# A nanobody against FlaR, one mutant at a time

The target is the DNA topology modulation protein FlaR from Virgibacillus necropolis, and the binder is a 112-residue nanobody. All structures and binding outcomes here come from computation, not measurement.

Target sequence: MKPKKIHIIGSVGSGKTTFARRLSKKMNIAHYELDNVVWNRRENEDVHDVKRSSQERDEYFFKIVNVDAWIVEGVHSVDWVIKSFERADVIIFLDINYFIRIYRIIRRFLLQKLGREKVNYVPSFKIFWKMFKWNRLFEKEKSEILKKIYTYNSNLVILSDNKAVENYIEGIRWQ

Starting nanobody: EVQLVESGGGLVQAGGSLRLSCVASGIDIDKYQIAWYRQPPGNERDWVATIVLDLAFYADSVKGRFTVSRDNAKNTLYLQMNSLEPEDTATYYCWDPFNFIWGQGTLVTVSS

Numbering runs sequentially along each chain, not by an antibody scheme.

The nanobody lies across two target helices and the strand between them. Its CDR2 covers the helix running through Lys142, Leu146 and Tyr150, helped by framework Trp47. From CDR1 and CDR3, Gln33 and Pro97 meet the target strand at Ile158 and Val157, while CDR3 Phe98 and Phe100 reach the helix carrying Tyr168 and Ile172.

Each mutant is built on the baseline, the best design so far, and compared with it. Mutated residues are always the binder's, and the residues they touch are the target's.

## The two helices and the strand

L53G removes a CDR2 side chain that rests against Lys142 and Leu146. Predicted engagement falls below the baseline. Gly53 makes no lasting contact, and binder Val52 also loses Leu146, so the leucine probably both covers this hydrophobic patch and steadies the loop.

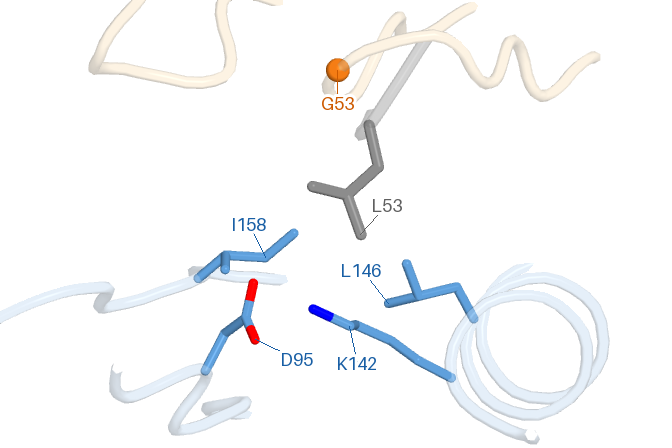
L53G near target Lys142, Leu146 and Ile158, with the old side chain gray, the new one orange and target residues blue. These views use one predicted model apiece and draw its polar contacts as dashes; some don't hold up in repeat predictions, and the text doesn't count them.

P97N and F100I change CDR3, where the proline touches Val157 and the phenylalanine Tyr168 and Ile172. With both introduced, the modelled complex is weaker. It has no reliable pose, so contacts cannot tell us which mutation matters.

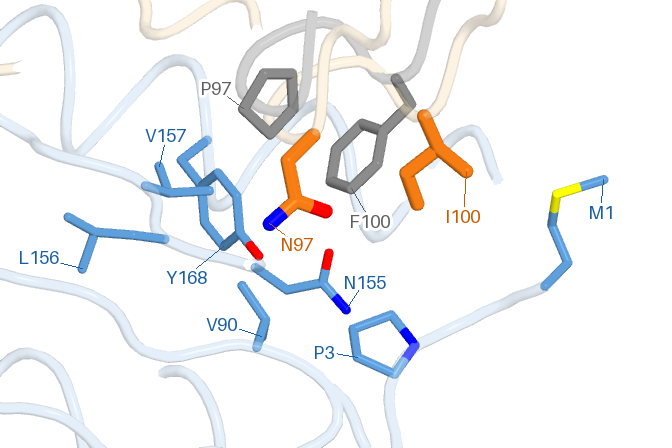
P97N and F100I with target residues including Val157 and Tyr168.

L53V and F57M alter the leucine on Lys142 and Leu146 and the ring spanning Leu146, Lys147 and Tyr150. The binder is predicted to be far looser, and its placement becomes uncertain. Both replacements are hydrophobic, so greasiness alone seems insufficient on this helix.

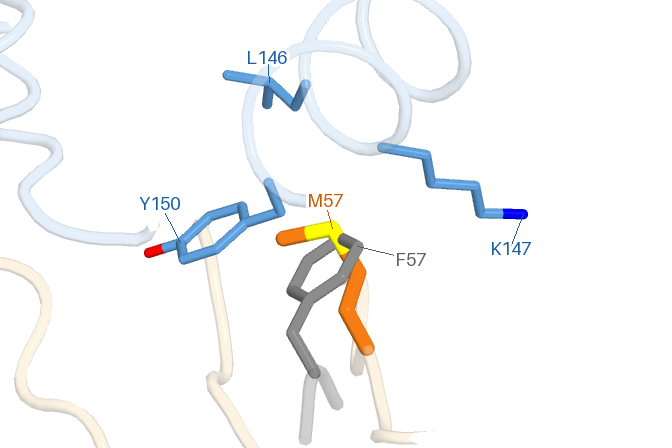
F57M beside target Leu146, Lys147 and Tyr150.

T50L and L55P replace CDR2 residues touching Tyr150 and Ser143, respectively. They probably leave the binder holding much less tightly, by the prediction, and no clear pose emerges. Leucine could crowd Tyr150, or proline could distort the loop.

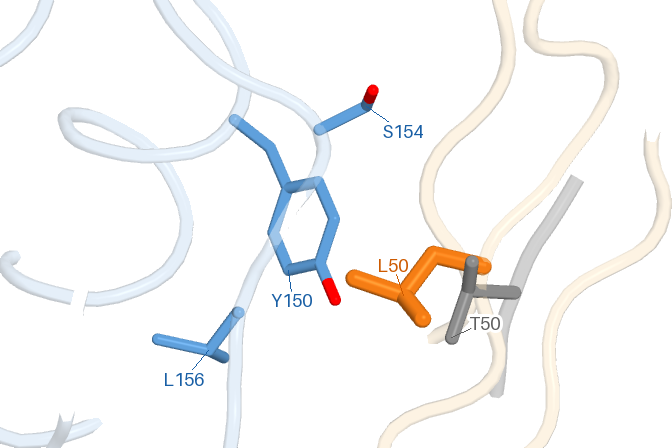
T50L laid onto the earlier design's pose, near target Tyr150, Ser154 and Leu156.

Q33F and W95T exchange the glutamine against Ile158 and a tryptophan that only grazes Asn155. Computed engagement drops sharply, without a dependable pose. A ring may not fit against the strand, or the tryptophan may be needed to support CDR3.

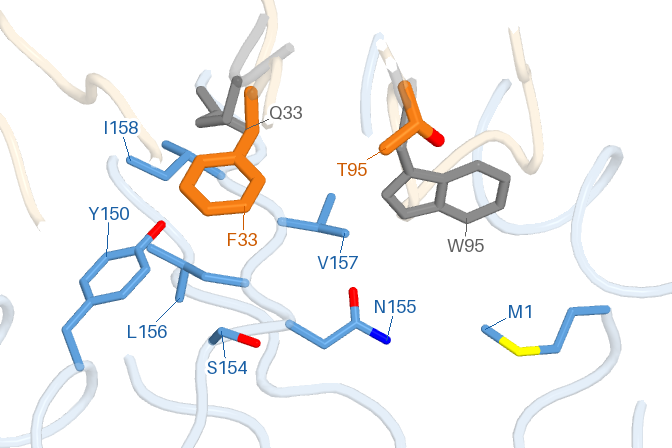
Q33F and W95T laid onto the earlier design's pose, by target Asn155 through Ile158.

## CDR3 and the Tyr168 helix

F100K puts a charge in place of the ring on Tyr168 and Ile172. The predicted complex is weaker. Lys100 leaves both residues for Trp174, plausibly because a charged tip suits their nonpolar surface poorly.

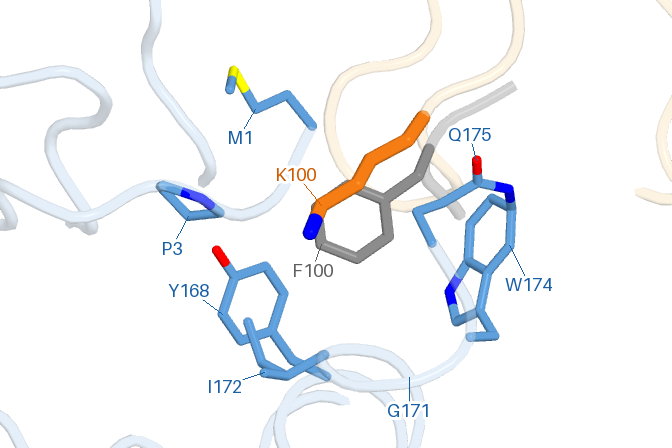
F100K with target Tyr168, Ile172 and Trp174.

F98Y and F100H make two rings more polar: Phe98, which lies on Leu159, Ala164, Asn167 and Tyr168, and Phe100, on Tyr168 and Ile172. The binder is expected to be looser than the baseline. No pose is convincing, though burying polar groups here could be costly.

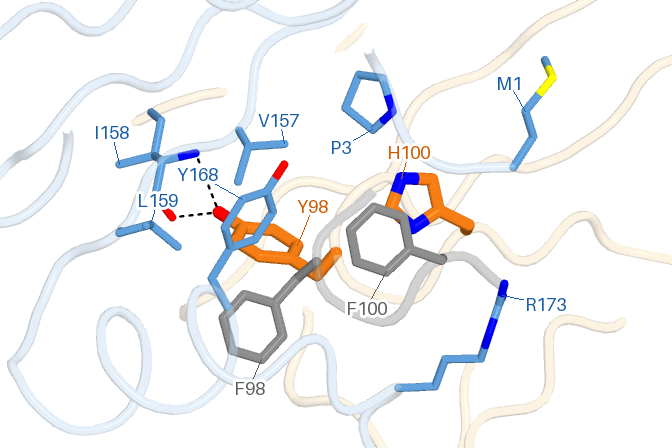
F98Y and F100H with target residues including Val157, Leu159 and Tyr168.

## Around Tyr150

Q33T and F57V shorten the glutamine on Ile158 and the phenylalanine on Leu146, Lys147 and Tyr150. The binder is predicted to hold about as tightly as before, and the baseline stays. Thr33 just brushes Tyr150 and Ile158, Val57 keeps only Tyr150, and binder Leu55 picks up Lys147. The large ring appears dispensable in this combination.

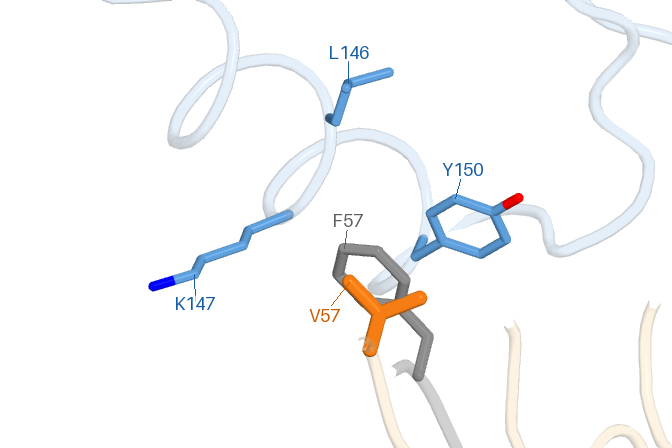
F57V beside target Leu146, Lys147 and Tyr150.

T50N and F57I change two residues that touch Tyr150, the latter also reaching Leu146 and Lys147. Modelled engagement is reduced, and the pose is unresolved. Since the similar valine was tolerated at 57, I suspect Asn50, but nothing isolates it.

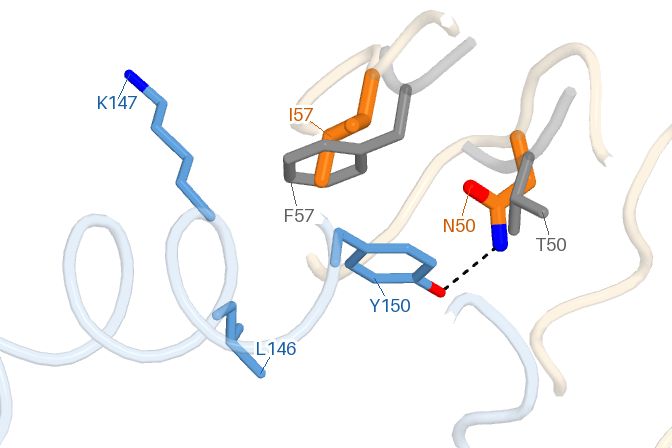
T50N and F57I near target Leu146, Lys147 and Tyr150.

## Position 100 and the strand edge

F100I, now alone, replaces the ring on Tyr168 and Ile172 with a branched aliphatic side chain. The predicted complex is tighter, and this becomes the baseline. Ile100 merely grazes Met1 and Pro3, so its contacts do not explain the gain. The result does implicate P97N in the earlier pair, perhaps because proline shapes CDR3 against Val157.

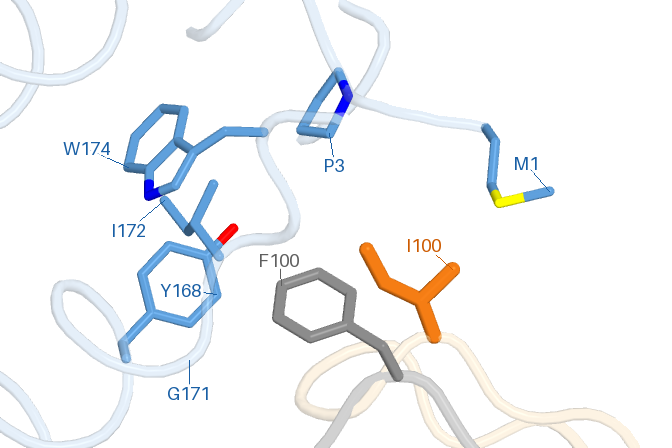
F100I with target Met1, Pro3, Tyr168 and Ile172.

Q33I and F57V come next. In this baseline Gln33 touches Ile158 and hydrogen-bonds to the backbone of Leu156 and Ile158, while Phe57 still spans Leu146, Lys147 and Tyr150. The binder is predicted to be far looser, with no trustworthy pose. Isoleucine cannot make those side-chain hydrogen bonds, and Val57 was tolerated alongside polar Thr33, so Ile33 is the likelier cause, although the backgrounds differ.

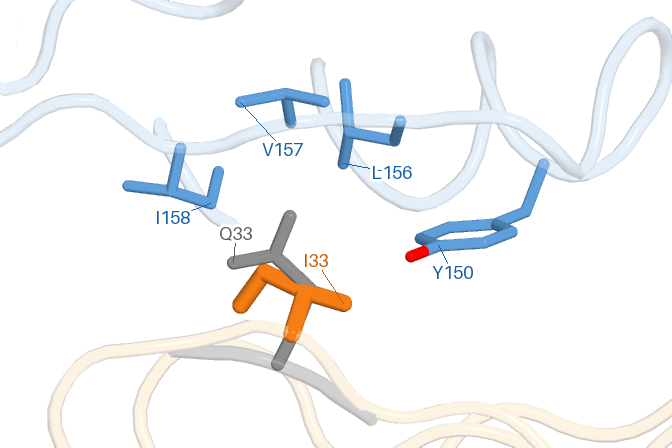
Q33I laid onto the earlier design's pose, by target Tyr150, Leu156, Val157 and Ile158.

Q33N and F98A shorten that same hydrogen-bonding glutamine and remove the ring now on Leu159, Asn167 and Tyr168. The pair is expected to leave the binder holding more tightly, and both are carried forward. Asn33 keeps the backbone hydrogen bonds and adds contact with Val157, while Ala98 only skims the strand and helix.

The rest of the binder readjusts. Lys31 gains a backbone hydrogen bond to target Ser160, Leu55 reaches target Leu146, and Ile100 meets target Tyr168. Binder Tyr37 and Trp95 lose hydrogen bonds to target Ser154 and Asn155, and binder Val52 leaves target Tyr150. The smaller side chains may let the nanobody settle closer to the strand, but neither can be credited alone.

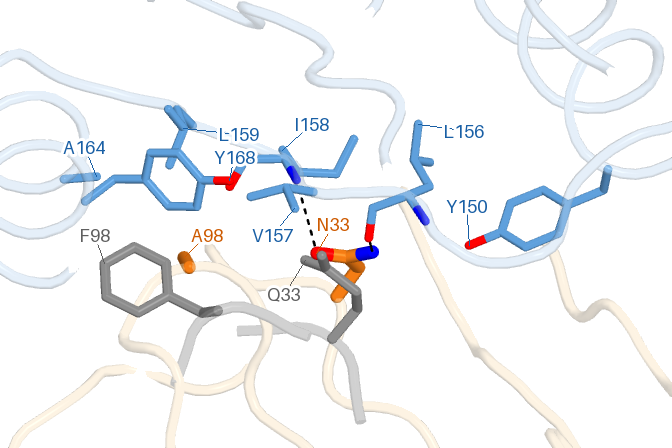
Q33N and F98A with target Leu156 through Leu159 and Tyr168.

## CDR1 and CDR2 beside the helices

Y32W and T50M enlarge a tyrosine in faint contact with Ala164 and the threonine on Tyr150. Predicted engagement is greatly reduced, and the binder cannot be placed reliably. Every replacement of Thr50 so far has been larger and has fared poorly, hinting at limited room, though each came with a second mutation.

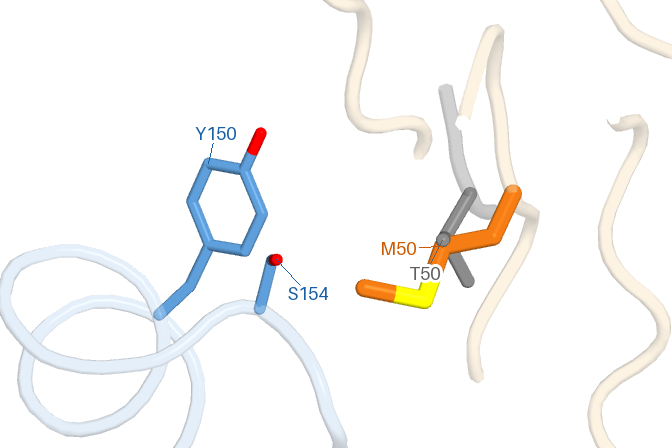
T50M near target Tyr150 and Ser154.

L53I and F57D reshape the leucine on Lys142 and Leu146 and put an acid in place of the ring on Leu146, Lys147 and Tyr150. The computed complex is much weaker. Ile53 keeps Leu146 but trades Lys142 for Ser143, and Asp57 touches and hydrogen-bonds to Tyr150.

Binder Val52 regains target Tyr150 and binder Asn99 bonds to target Asn167. However, binder Trp47 loses Tyr150, and Asn33 loses Val157 and its bond to the Ile158 backbone. The new hydrogen bonds probably cannot offset a disturbed strand contact and a charge beside a hydrophobic surface.

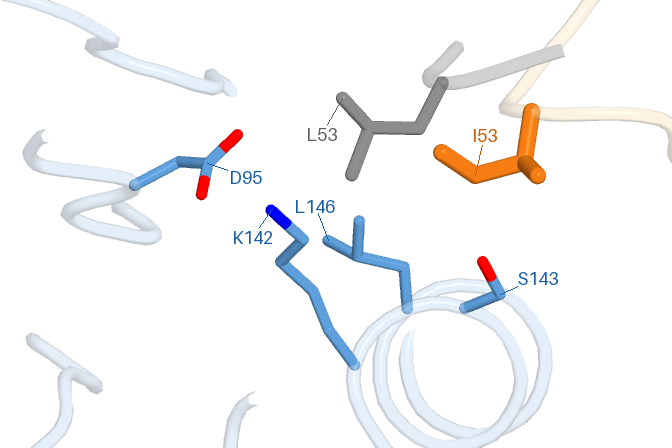
L53I with target Lys142, Ser143 and Leu146.

## The flanks of the site

F57V and I100F shrink the ring on Leu146, Lys147 and Tyr150 and restore phenylalanine where isoleucine now touches Tyr168, Gly171 and Ile172. The binder is predicted to be tighter, and the baseline takes both mutations. Phe100 keeps those contacts and extends to Gln175, while Val57 touches only Tyr150. Binder Asn33 gains a hydrogen bond to Tyr150, and Leu55 lets go of Ser143. The ring at 100 may fit better now that residue 98 is small, although F57V could equally account for the gain.

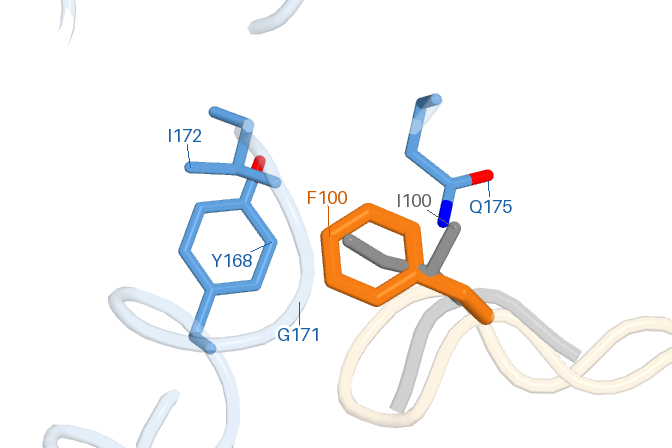
I100F against target Tyr168, Gly171, Ile172 and Gln175.

N99I and F100D replace an asparagine that brushes Asn167 and the ring on Tyr168, Gly171, Ile172 and Gln175. They are expected to leave the binder holding far less tightly. Ile99 finds no stable partner, Asp100 shifts to Trp174, and binder Asn33 loses Val157. Lysine moved the same way, suggesting that neither charge suits this patch, though Ile99 may contribute.

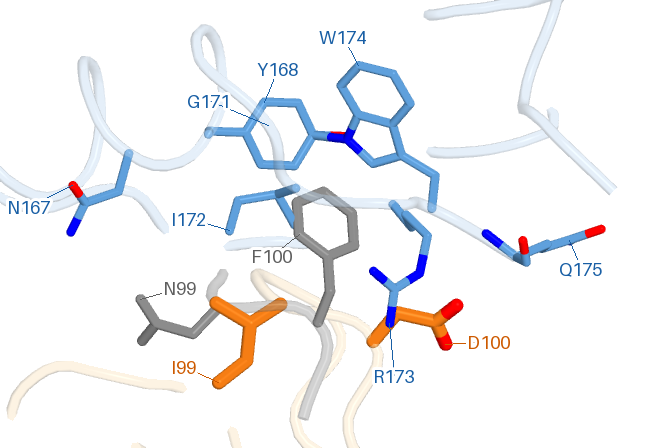
N99I and F100D by target Asn167, Tyr168, Ile172 and Trp174.

## What FlaR asks of a binder

The best design carries Q33N, F57V and F98A, with position 100 back at phenylalanine. Its predicted binding is far better than the starting design's, and its interface is modelled with confidence.

Final nanobody: EVQLVESGGGLVQAGGSLRLSCVASGIDIDKYNIAWYRQPPGNERDWVATIVLDLAVYADSVKGRFTVSRDNAKNTLYLQMNSLEPEDTATYYCWDPANFIWGQGTLVTVSS

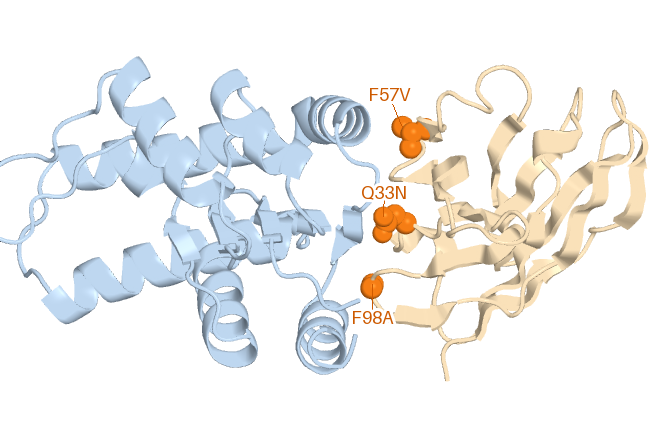
The final complex, with the target pale blue, the binder pale orange and side chains that differ from the start as orange spheres.

Along the target strand, the predictions favor a compact polar side chain at binder position 33, where asparagine bonds to the backbone of Leu156 and Ile158 and to Tyr150. They also favor keeping binder Pro97 against Val157, and alanine at 98 when paired with Asn33.

The target's Leu146 and Tyr150 helix is best served by largely nonpolar cover from binder Trp47, Thr50, Val52, Leu53 and Leu55, with valine sufficient at 57. Its Tyr168 and Ile172 helix takes a hydrophobic residue at binder position 100, either isoleucine or phenylalanine depending on the other mutations.

The predictions argue against glycine at 53 and a charge at 100. Less certainly, because these came in pairs, they also disfavor large hydrophobes at 33, bigger residues at 50, proline at 55 and an acid at 57.